The starting design was a nanobody modelled against a bacterial four helix bundle protein. Every structure and outcome here came from prediction, and none has experimental confirmation.

Target sequence: MRDHRNLRAFQLADALVIDLYRATKSFPRDEMFGLTSQLRRAVVSIASNIVEGCARESQPDFVRFLDMAFSSAREVEYQLTVAARLEYLPTDLADSLNRQIVETSKVLYGLIRSLRKSTTD

Starting nanobody: EVQLVESGGGLVQPGGSLRLSCAASGFTVSSYHMSWVRQAPGKGLEWIGRIGGLGSTKYNPSLQSLVTISRDNSKNTLYLQMNSLRAEDTATYYCARALGPKSWTIDYWGQGTTVTVSS

A model of the two together, with the target as the first chain:
């Protein structure tokens, strides 16, 4: 088993979970079961899939969970653009969060590519 | 430190016009929803309107024909233009910063500037 706390991808995703929970507190209350819920679910899924992948014994299973984390990161990226276009959060905060999700996606992608190279027997 | 300083209040005759200013420091006004709120003597707070980070405006329907909110990003300053003023527009006027589009997301207030409409 791998320790997820040593992965840069996890460290970025974990920080983003906290930042997005805080940022979504200012969303309109009628979004509680809409965009607020969707964003929070998607960002938690990034970190959760990394943790679950690290608990798997096989490298193909690990990569499969990282793929799901990457897909969730793309979902967060899109949903954040919706929040920004609806002006649900300050523009500087939206830009900062966007940079964080893009960096998380890049690190996830790099890790996945590295692991696939080592597993393409 | 976030600061909001209103100015431009004073005595004005009925039917007159007045432009209030709100100088902001510690943040960029174009990054936030900025609001104007007033309080007449002995009354509760009345929301006037806001300007969003992308420049969209929304006004209290009862006031929308009388007021215009604008900003000058180069001066980091918010403005409230008021026209056709009446005695009932006598109030303390506050500018406020908000994290989102709803008034309950206001996190900073100015000290206020007093407008008195009297002949």
């Amino acid at each position: 088993m791998r320790d997820h706390r040593n992965l840069r991808a996890f460290q970025l995703a974990d920080a983003l979970v906290i930042d997005l929970y805080r940022a979504t507190k200012s969303f309109p209350r009628d979004e509680m079961f809409g965009l607020t819920s969707q964003l929070r679910r998607a960002v938690v899924s990034i970190a959760s899939n990394i943790v679950e992948g690290c608990a798997r014994e096989s490298q193909p299973d690990f990569v499969r969970f990282l793929d799901m984390a990457f897909s969730s990161a793309r979902e967060v990226e899109y949903q954040l653009t919706v929040a920004a276009r609806l002006e649900y959060l300050p523009t500087d905060l939206a830009d900062s969060l966007n940079r964080q999700i893009v960096e998380t996606s890049k690190v996830l992608y790099g890790l996945i590519r590295s692991l696939r190279k080592s597993t393409t027997d | 430190e976030v600061q909001l300083v209103e100015s431009g209040g004073g005595l004005v005759q009925p039917g007159g016009s007045l432009r209030l200013s709100c100088a902001a420091s510690g943040f960029t006004v174009s990054s936030y929803h900025m609001s104007w709120v007033r309080q007449a003597p002995g009354k509760g707070l009345e929301w006037i309107g806001r300007i969003g980070g992308l420049g969209s405006t929304k006004y209290n329907p009862s006031l929308q024909s009388l007021v215009t909110i604008s900003r000058d990003n180069s001066k980091n300053t918010l403005y409230l233009q008021m026209n056709s003023l009446r005695a009932e527009d006598t109030a303390t006027y506050y500018c406020a910063r908000a994290l989102g589009p709803k008034s309950w997301t206001i996190d900073y207030w100015g000290q206020g500037t007093t407008v008195t409409v009297s002949s």

Numbering ran sequentially along each chain, not by an antibody scheme. The nanobody sat across two target loops, F27–P28 and E87–P90, and the adjoining helix ends. In its CDR1, S31 made a backbone-to-backbone hydrogen bond with target T91 and touched target D92, Y32 lay against target P90, and H33 rested on target E87 and hydrogen bonded to its backbone. CDR2 also gathered around E87, with hydrogen bonds from S56 and the G53 backbone, and packing from L54. In CDR3, P101 met target P28 and Y88, K102 met target P28, W104 covered target S26, F27 and R29, and T105 leaned on target S26.

Each trial applied swaps to the baseline, the best nanobody up to that point.

## Trial 1: T105E

With T105E, predicted binding went down sharply. The CDR3 threonine had rested against target S26, and the variant could not be placed reliably on the target. A longer, charged side chain may have been hard to accommodate there.

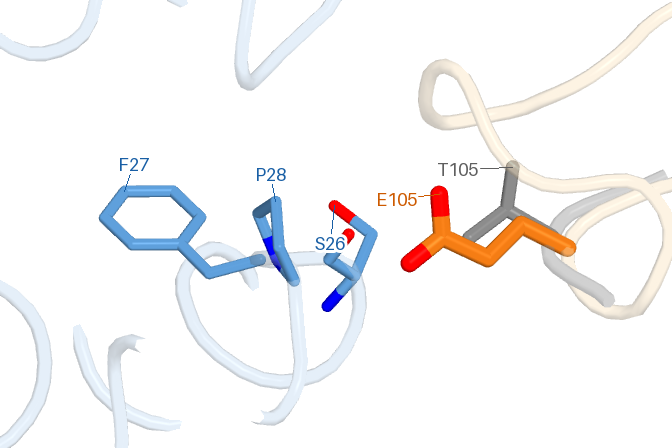
T105E laid onto the earlier design's pose near target S26, F27 and P28, with the old side chain gray, the new one orange and target residues blue. Throughout, dashed lines are the polar contacts of just the one model drawn; the description keeps to bonds found in a majority of the models.

## Trial 2: W104Y

W104Y raised the binder's predicted affinity. In CDR3, tryptophan had spread over target S26, F27 and R29. Tyrosine kept only the R29 packing but added a hydrogen bond to that residue's backbone, which plausibly outweighed the lost surface. This variant became the baseline.

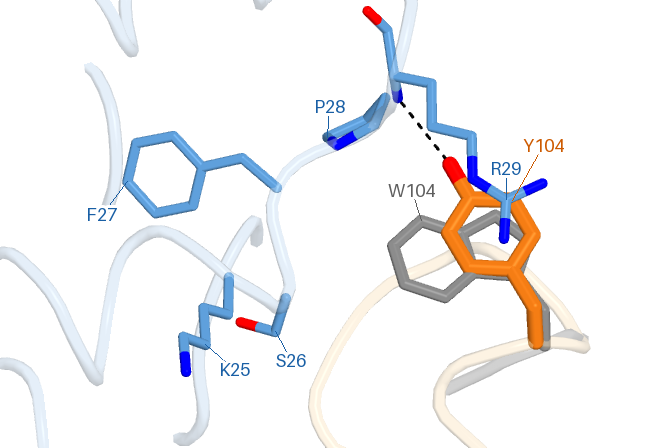
W104Y beside target K25, S26, F27, P28 and R29.

## Trial 3: T105N

For variant T105N, computed affinity decreased greatly relative to the baseline. Threonine's contact with target S26 gave way to an uncertain binding mode. Asparagine is neutral, so charge alone could not explain both results at this position; threonine's compact, branched shape probably mattered.

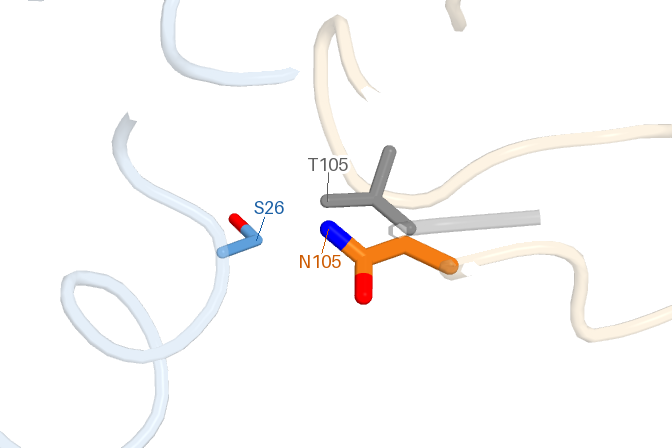
T105N beside target S26.

## Trial 4: P101Y

Modelled binding with P101Y went far down. The proline had nestled against target P28 and Y88, bridging the two loops, and no dependable pose emerged with tyrosine. Proline restricts the backbone and takes little room, so the swap may have loosened CDR3, crowded the interface, or both.

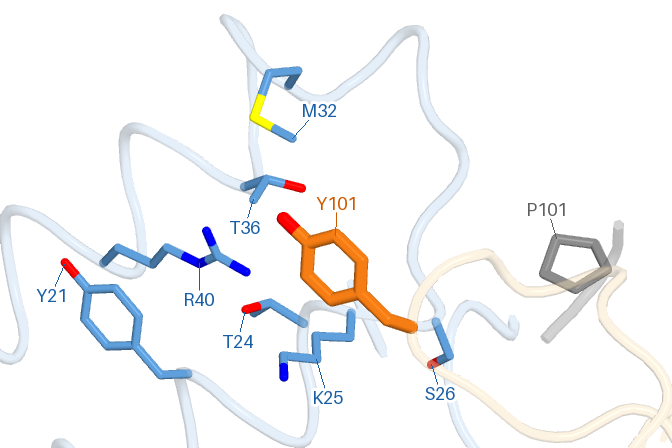
P101Y laid onto the earlier design's pose, with target Y21, T24, K25, S26, M32, T36 and R40.

## Trial 5: S30F, L99W, G100D

Together, S30F, L99W and G100D lowered predicted affinity severely. The original contacts were all light: S30 in CDR1 grazed target T91, while in CDR3, L99 brushed target S26 and Y88–P90, and G100 brushed target S26, E87 and Y88. The variant had no clear placement. Added bulk was a possible cause, but no single swap could be blamed.

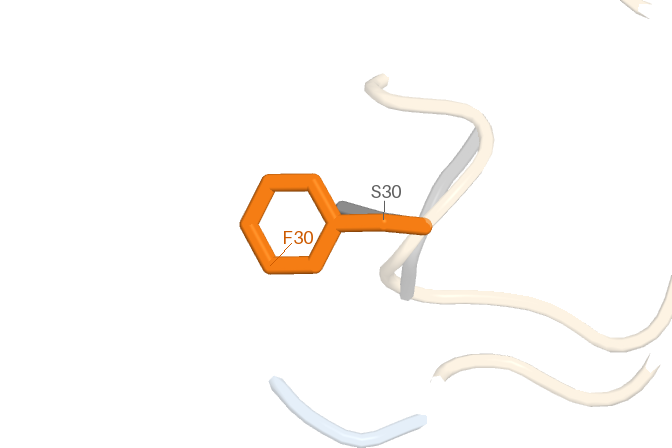
S30F laid onto the earlier design's pose, with no target residue close enough to draw.

## Trial 6: Y104D

The Y104D variant fell far below the baseline in expected affinity. Tyrosine had lain against target R29 and bonded to its backbone, whereas aspartate left the pose unresolved. An acid might seem a natural partner for arginine, but this short side chain probably could not replace the ring's reach and packing.

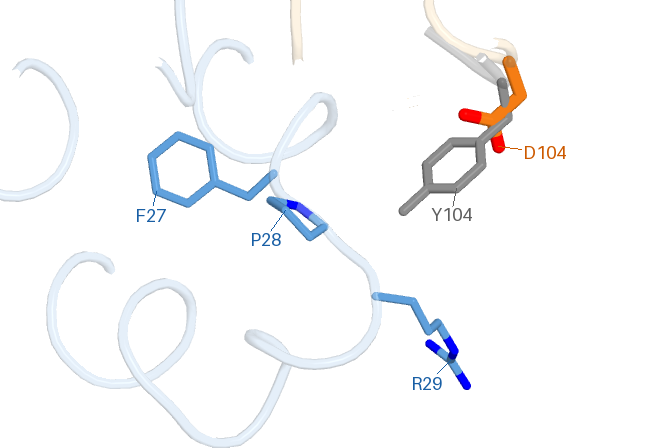
Y104D near target F27, P28 and R29.

## Trial 7: L54K

With L54K, computed binding went down. In the baseline, this CDR2 leucine lay against target E87 and hydrogen bonded to it through its own backbone. Lysine kept the packing but lost the bond, and no salt bridge appeared despite the opposite charges. Leucine was retained.

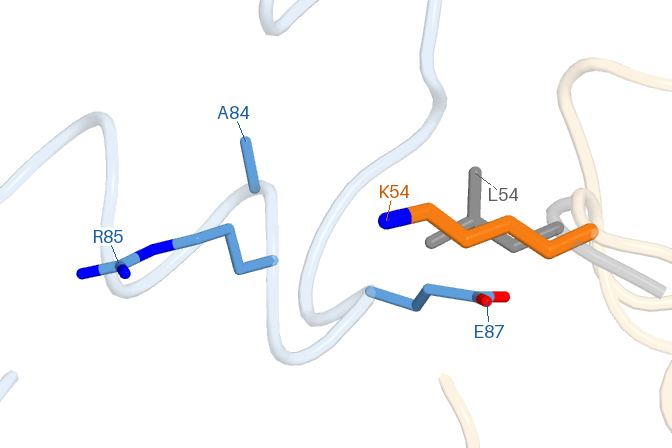
L54K beside target A84, R85 and E87.

## Trial 8: Y104F

Y104F cut the binder's modelled affinity steeply. Phenylalanine is tyrosine without the hydroxyl, and with it the hold on target R29 gave way to an unreliable pose. This suggested that the smaller ring depended on its hydrogen bond to the R29 backbone, whereas tryptophan had managed through broader packing.

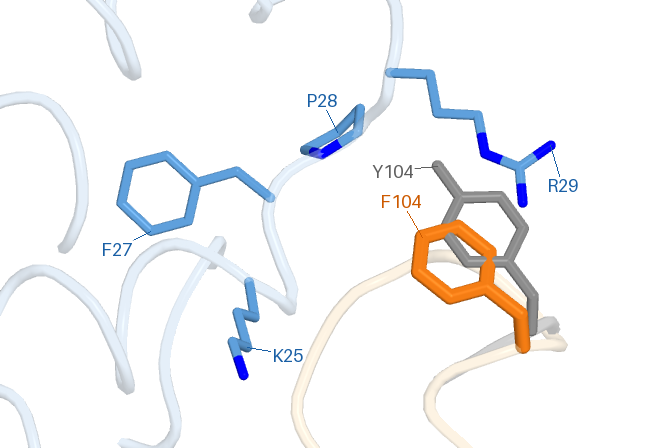
Y104F near target K25, F27, P28 and R29.

## Trial 9: L99W, G100F, T105L

For the variant carrying L99W, G100F and T105L, predicted affinity decreased greatly against the baseline. These CDR3 swaps enlarged two residues that had only skimmed the target and replaced the threonine on target S26. No trustworthy pose resulted. Crowding was plausible, though the earlier swaps at 105 suggested that losing threonine might have been enough.

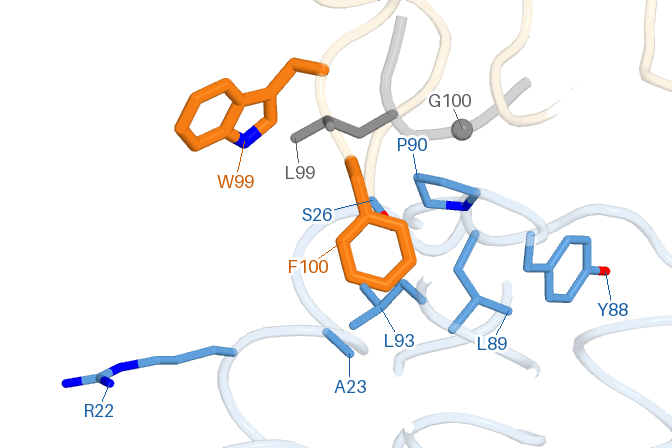
G100F and L99W laid onto the earlier design's pose, with target R22, A23, S26, Y88, L89, P90 and L93.

## Trial 10: H33L, K102E, Y104W

With H33L, K102E and Y104W, expected binding dropped a long way. Binder H33 had held target E87, K102 had touched target P28, and Y104 had bonded to target R29; their replacements could not be located with confidence. Tryptophan had supported a pose in the starting design, so its return seemed unlikely to explain the whole loss.

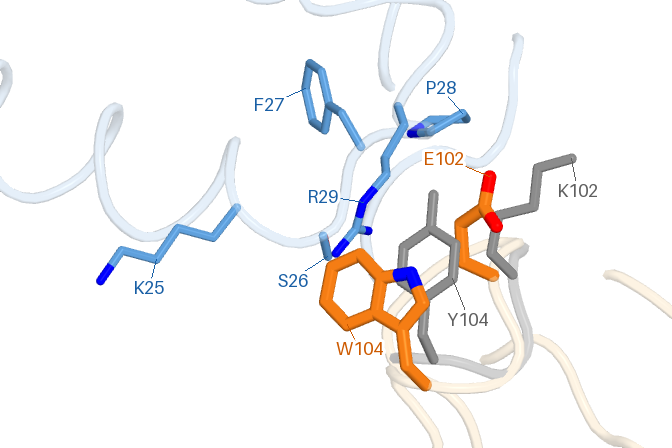
Y104W and K102E near target K25, S26, F27, P28 and R29.

## Trial 11: H33L

H33L alone lowered predicted affinity heavily. The CDR1 histidine had both packed against target E87 and bonded to its backbone, and with leucine the docking became uncertain. A flat, polar ring apparently suited this acidic spot better than a branched hydrocarbon. This swap could have accounted for the previous result, leaving the effect of K102E unknown.

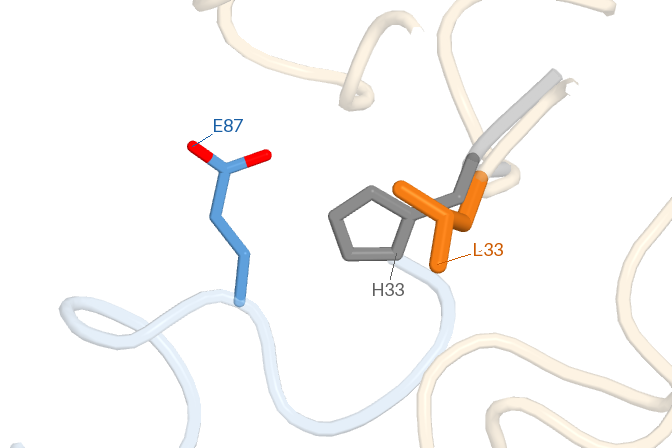
H33L laid onto the earlier design's pose beside target E87.

## Trial 12: S31R

Variant S31R came out far below the baseline in computed affinity. The CDR1 serine had paired backbone to backbone with target T91, and arginine yielded no settled arrangement. That bond does not itself require serine, but a long, charged side chain may have prevented the close approach, even with acidic target D92 nearby.

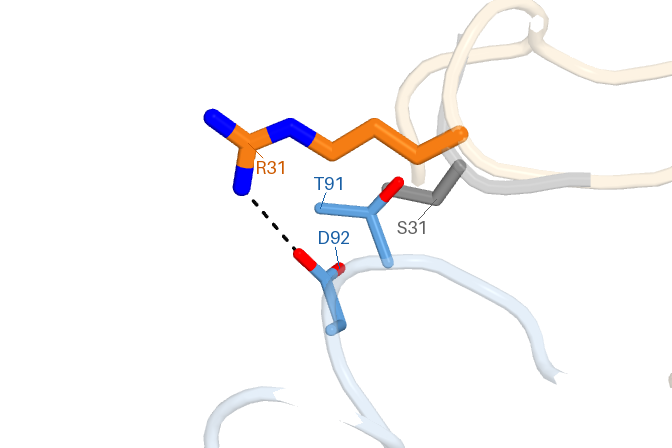
S31R beside target T91 and D92.

## Trial 13: G53P

With G53P, predicted binding went up. Proline lacks a backbone NH, and the hydrogen bond from this CDR2 position to target E87 disappeared, replaced by packing against target E87 and T91. Elsewhere, binder L99 settled onto target S26, while binder H33 lost its bond to the E87 backbone. Better packing and perhaps a stiffer loop seemed to outweigh the lost bonds. G53P joined W104Y in the baseline.

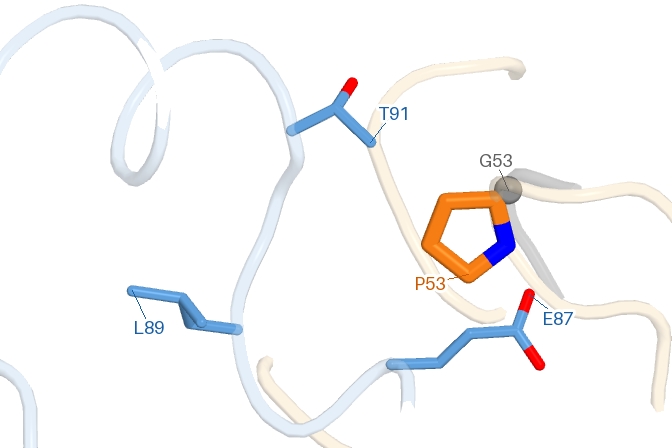
G53P beside target E87, L89 and T91.

## Trial 14: Y104Q

Y104Q reduced the binder's modelled affinity by a wide margin. Where tyrosine had engaged target R29, glutamine made no consistent target contact, and binder L99 also lost its packing against target S26. Hydrogen-bonding ability without an aromatic ring appeared insufficient at 104.

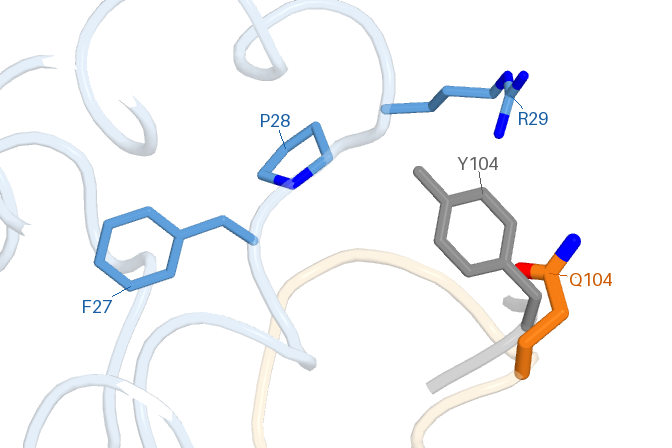
Y104Q near target F27, P28 and R29.

## Trial 15: L99M, K102D, Y104W

For the variant combining L99M, K102D and Y104W, predicted affinity increased relative to the baseline. Within CDR3, methionine lay against target P90 where leucine had met target S26, and aspartate only grazed target P28 where lysine had packed against it. Tryptophan gave up tyrosine's hydrogen bond and rested on target S26 and R29.

Tyrosine had beaten tryptophan as a single swap, so the gain may have come from the other two swaps or from the combination; none was isolated here. All three were carried forward alongside G53P.

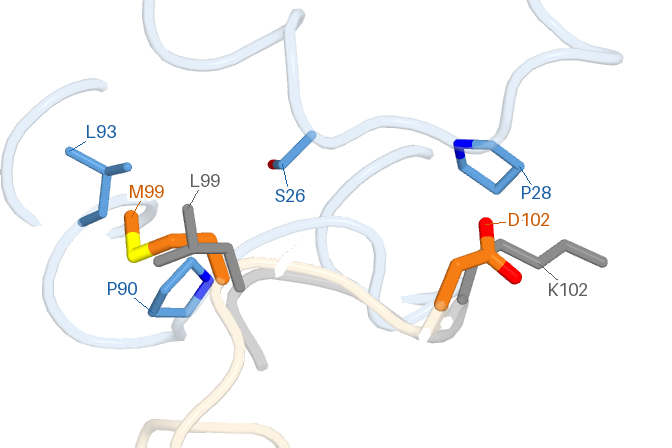
L99M and K102D with target S26, P28, P90 and L93.

## Trial 16: M99Y

With M99Y, computed binding went down steeply. Tyrosine met target P90 just as methionine had, so the contacts did not explain the loss. A rigid ring may have fitted less easily than a flexible chain. Methionine stayed.

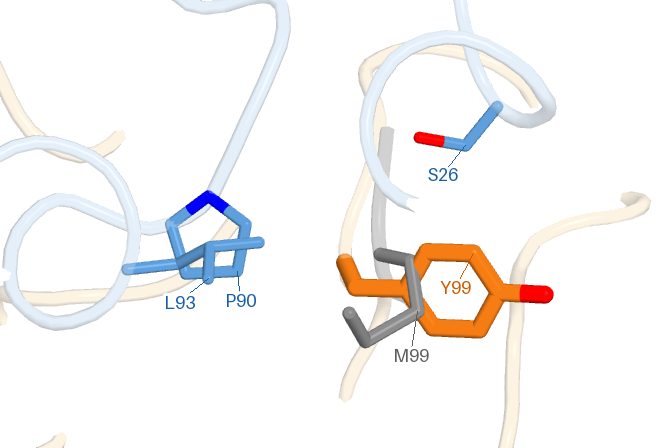
M99Y near target S26, P90 and L93.

## Final design and target preferences

The best design in the series was the trial 15 variant, which differed from the start by G53P, L99M and K102D. Its predicted binding was far better than the start's, and its interface was modelled with confidence.

Final nanobody: EVQLVESGGGLVQPGGSLRLSCAASGFTVSSYHMSWVRQAPGKGLEWIGRIGPLGSTKYNPSLQSLVTISRDNSKNTLYLQMNSLRAEDTATYYCARAMGPDSWTIDYWGQGTTVTVSS

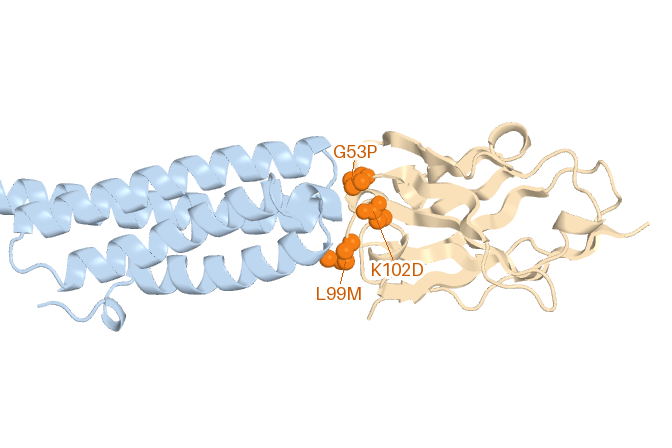
The whole final complex, with the target pale blue, the binder pale orange and the side chains that differ from the start as orange spheres.

The predictions favored a binder that closely surrounded target E87, with histidine at 33, proline at 53, leucine at 54 and a hydrogen-bonding serine at 56. Next to this cluster, the small binder S31 bonded to target T91, while binder Y32 and M99 covered target P90. Positions 32 and 56 were never varied, so their roles rested on contacts alone.

In CDR3, the predictions favored methionine over tyrosine at 99, proline at 101 between target P28 and Y88, and threonine at 105 against target S26. Position 104 called for an aromatic residue against target R29, either tyrosine with its hydrogen bond or tryptophan with its broad face. Aspartate was accepted at 102, with little contact. Glycine stayed at 100, although its replacements were tested only in combinations.

The swaps to avoid, by these predictions, were larger side chains at 31, 101 and 105, leucine at 33, a bulky ring at 99, and phenylalanine, aspartate or glutamine at 104. Placing an opposite charge near target R29, E87 or D92 did not help in any single swap. Overall, the modelled site favored close fit and well-placed hydrogen bonds over added bulk or charge pairing.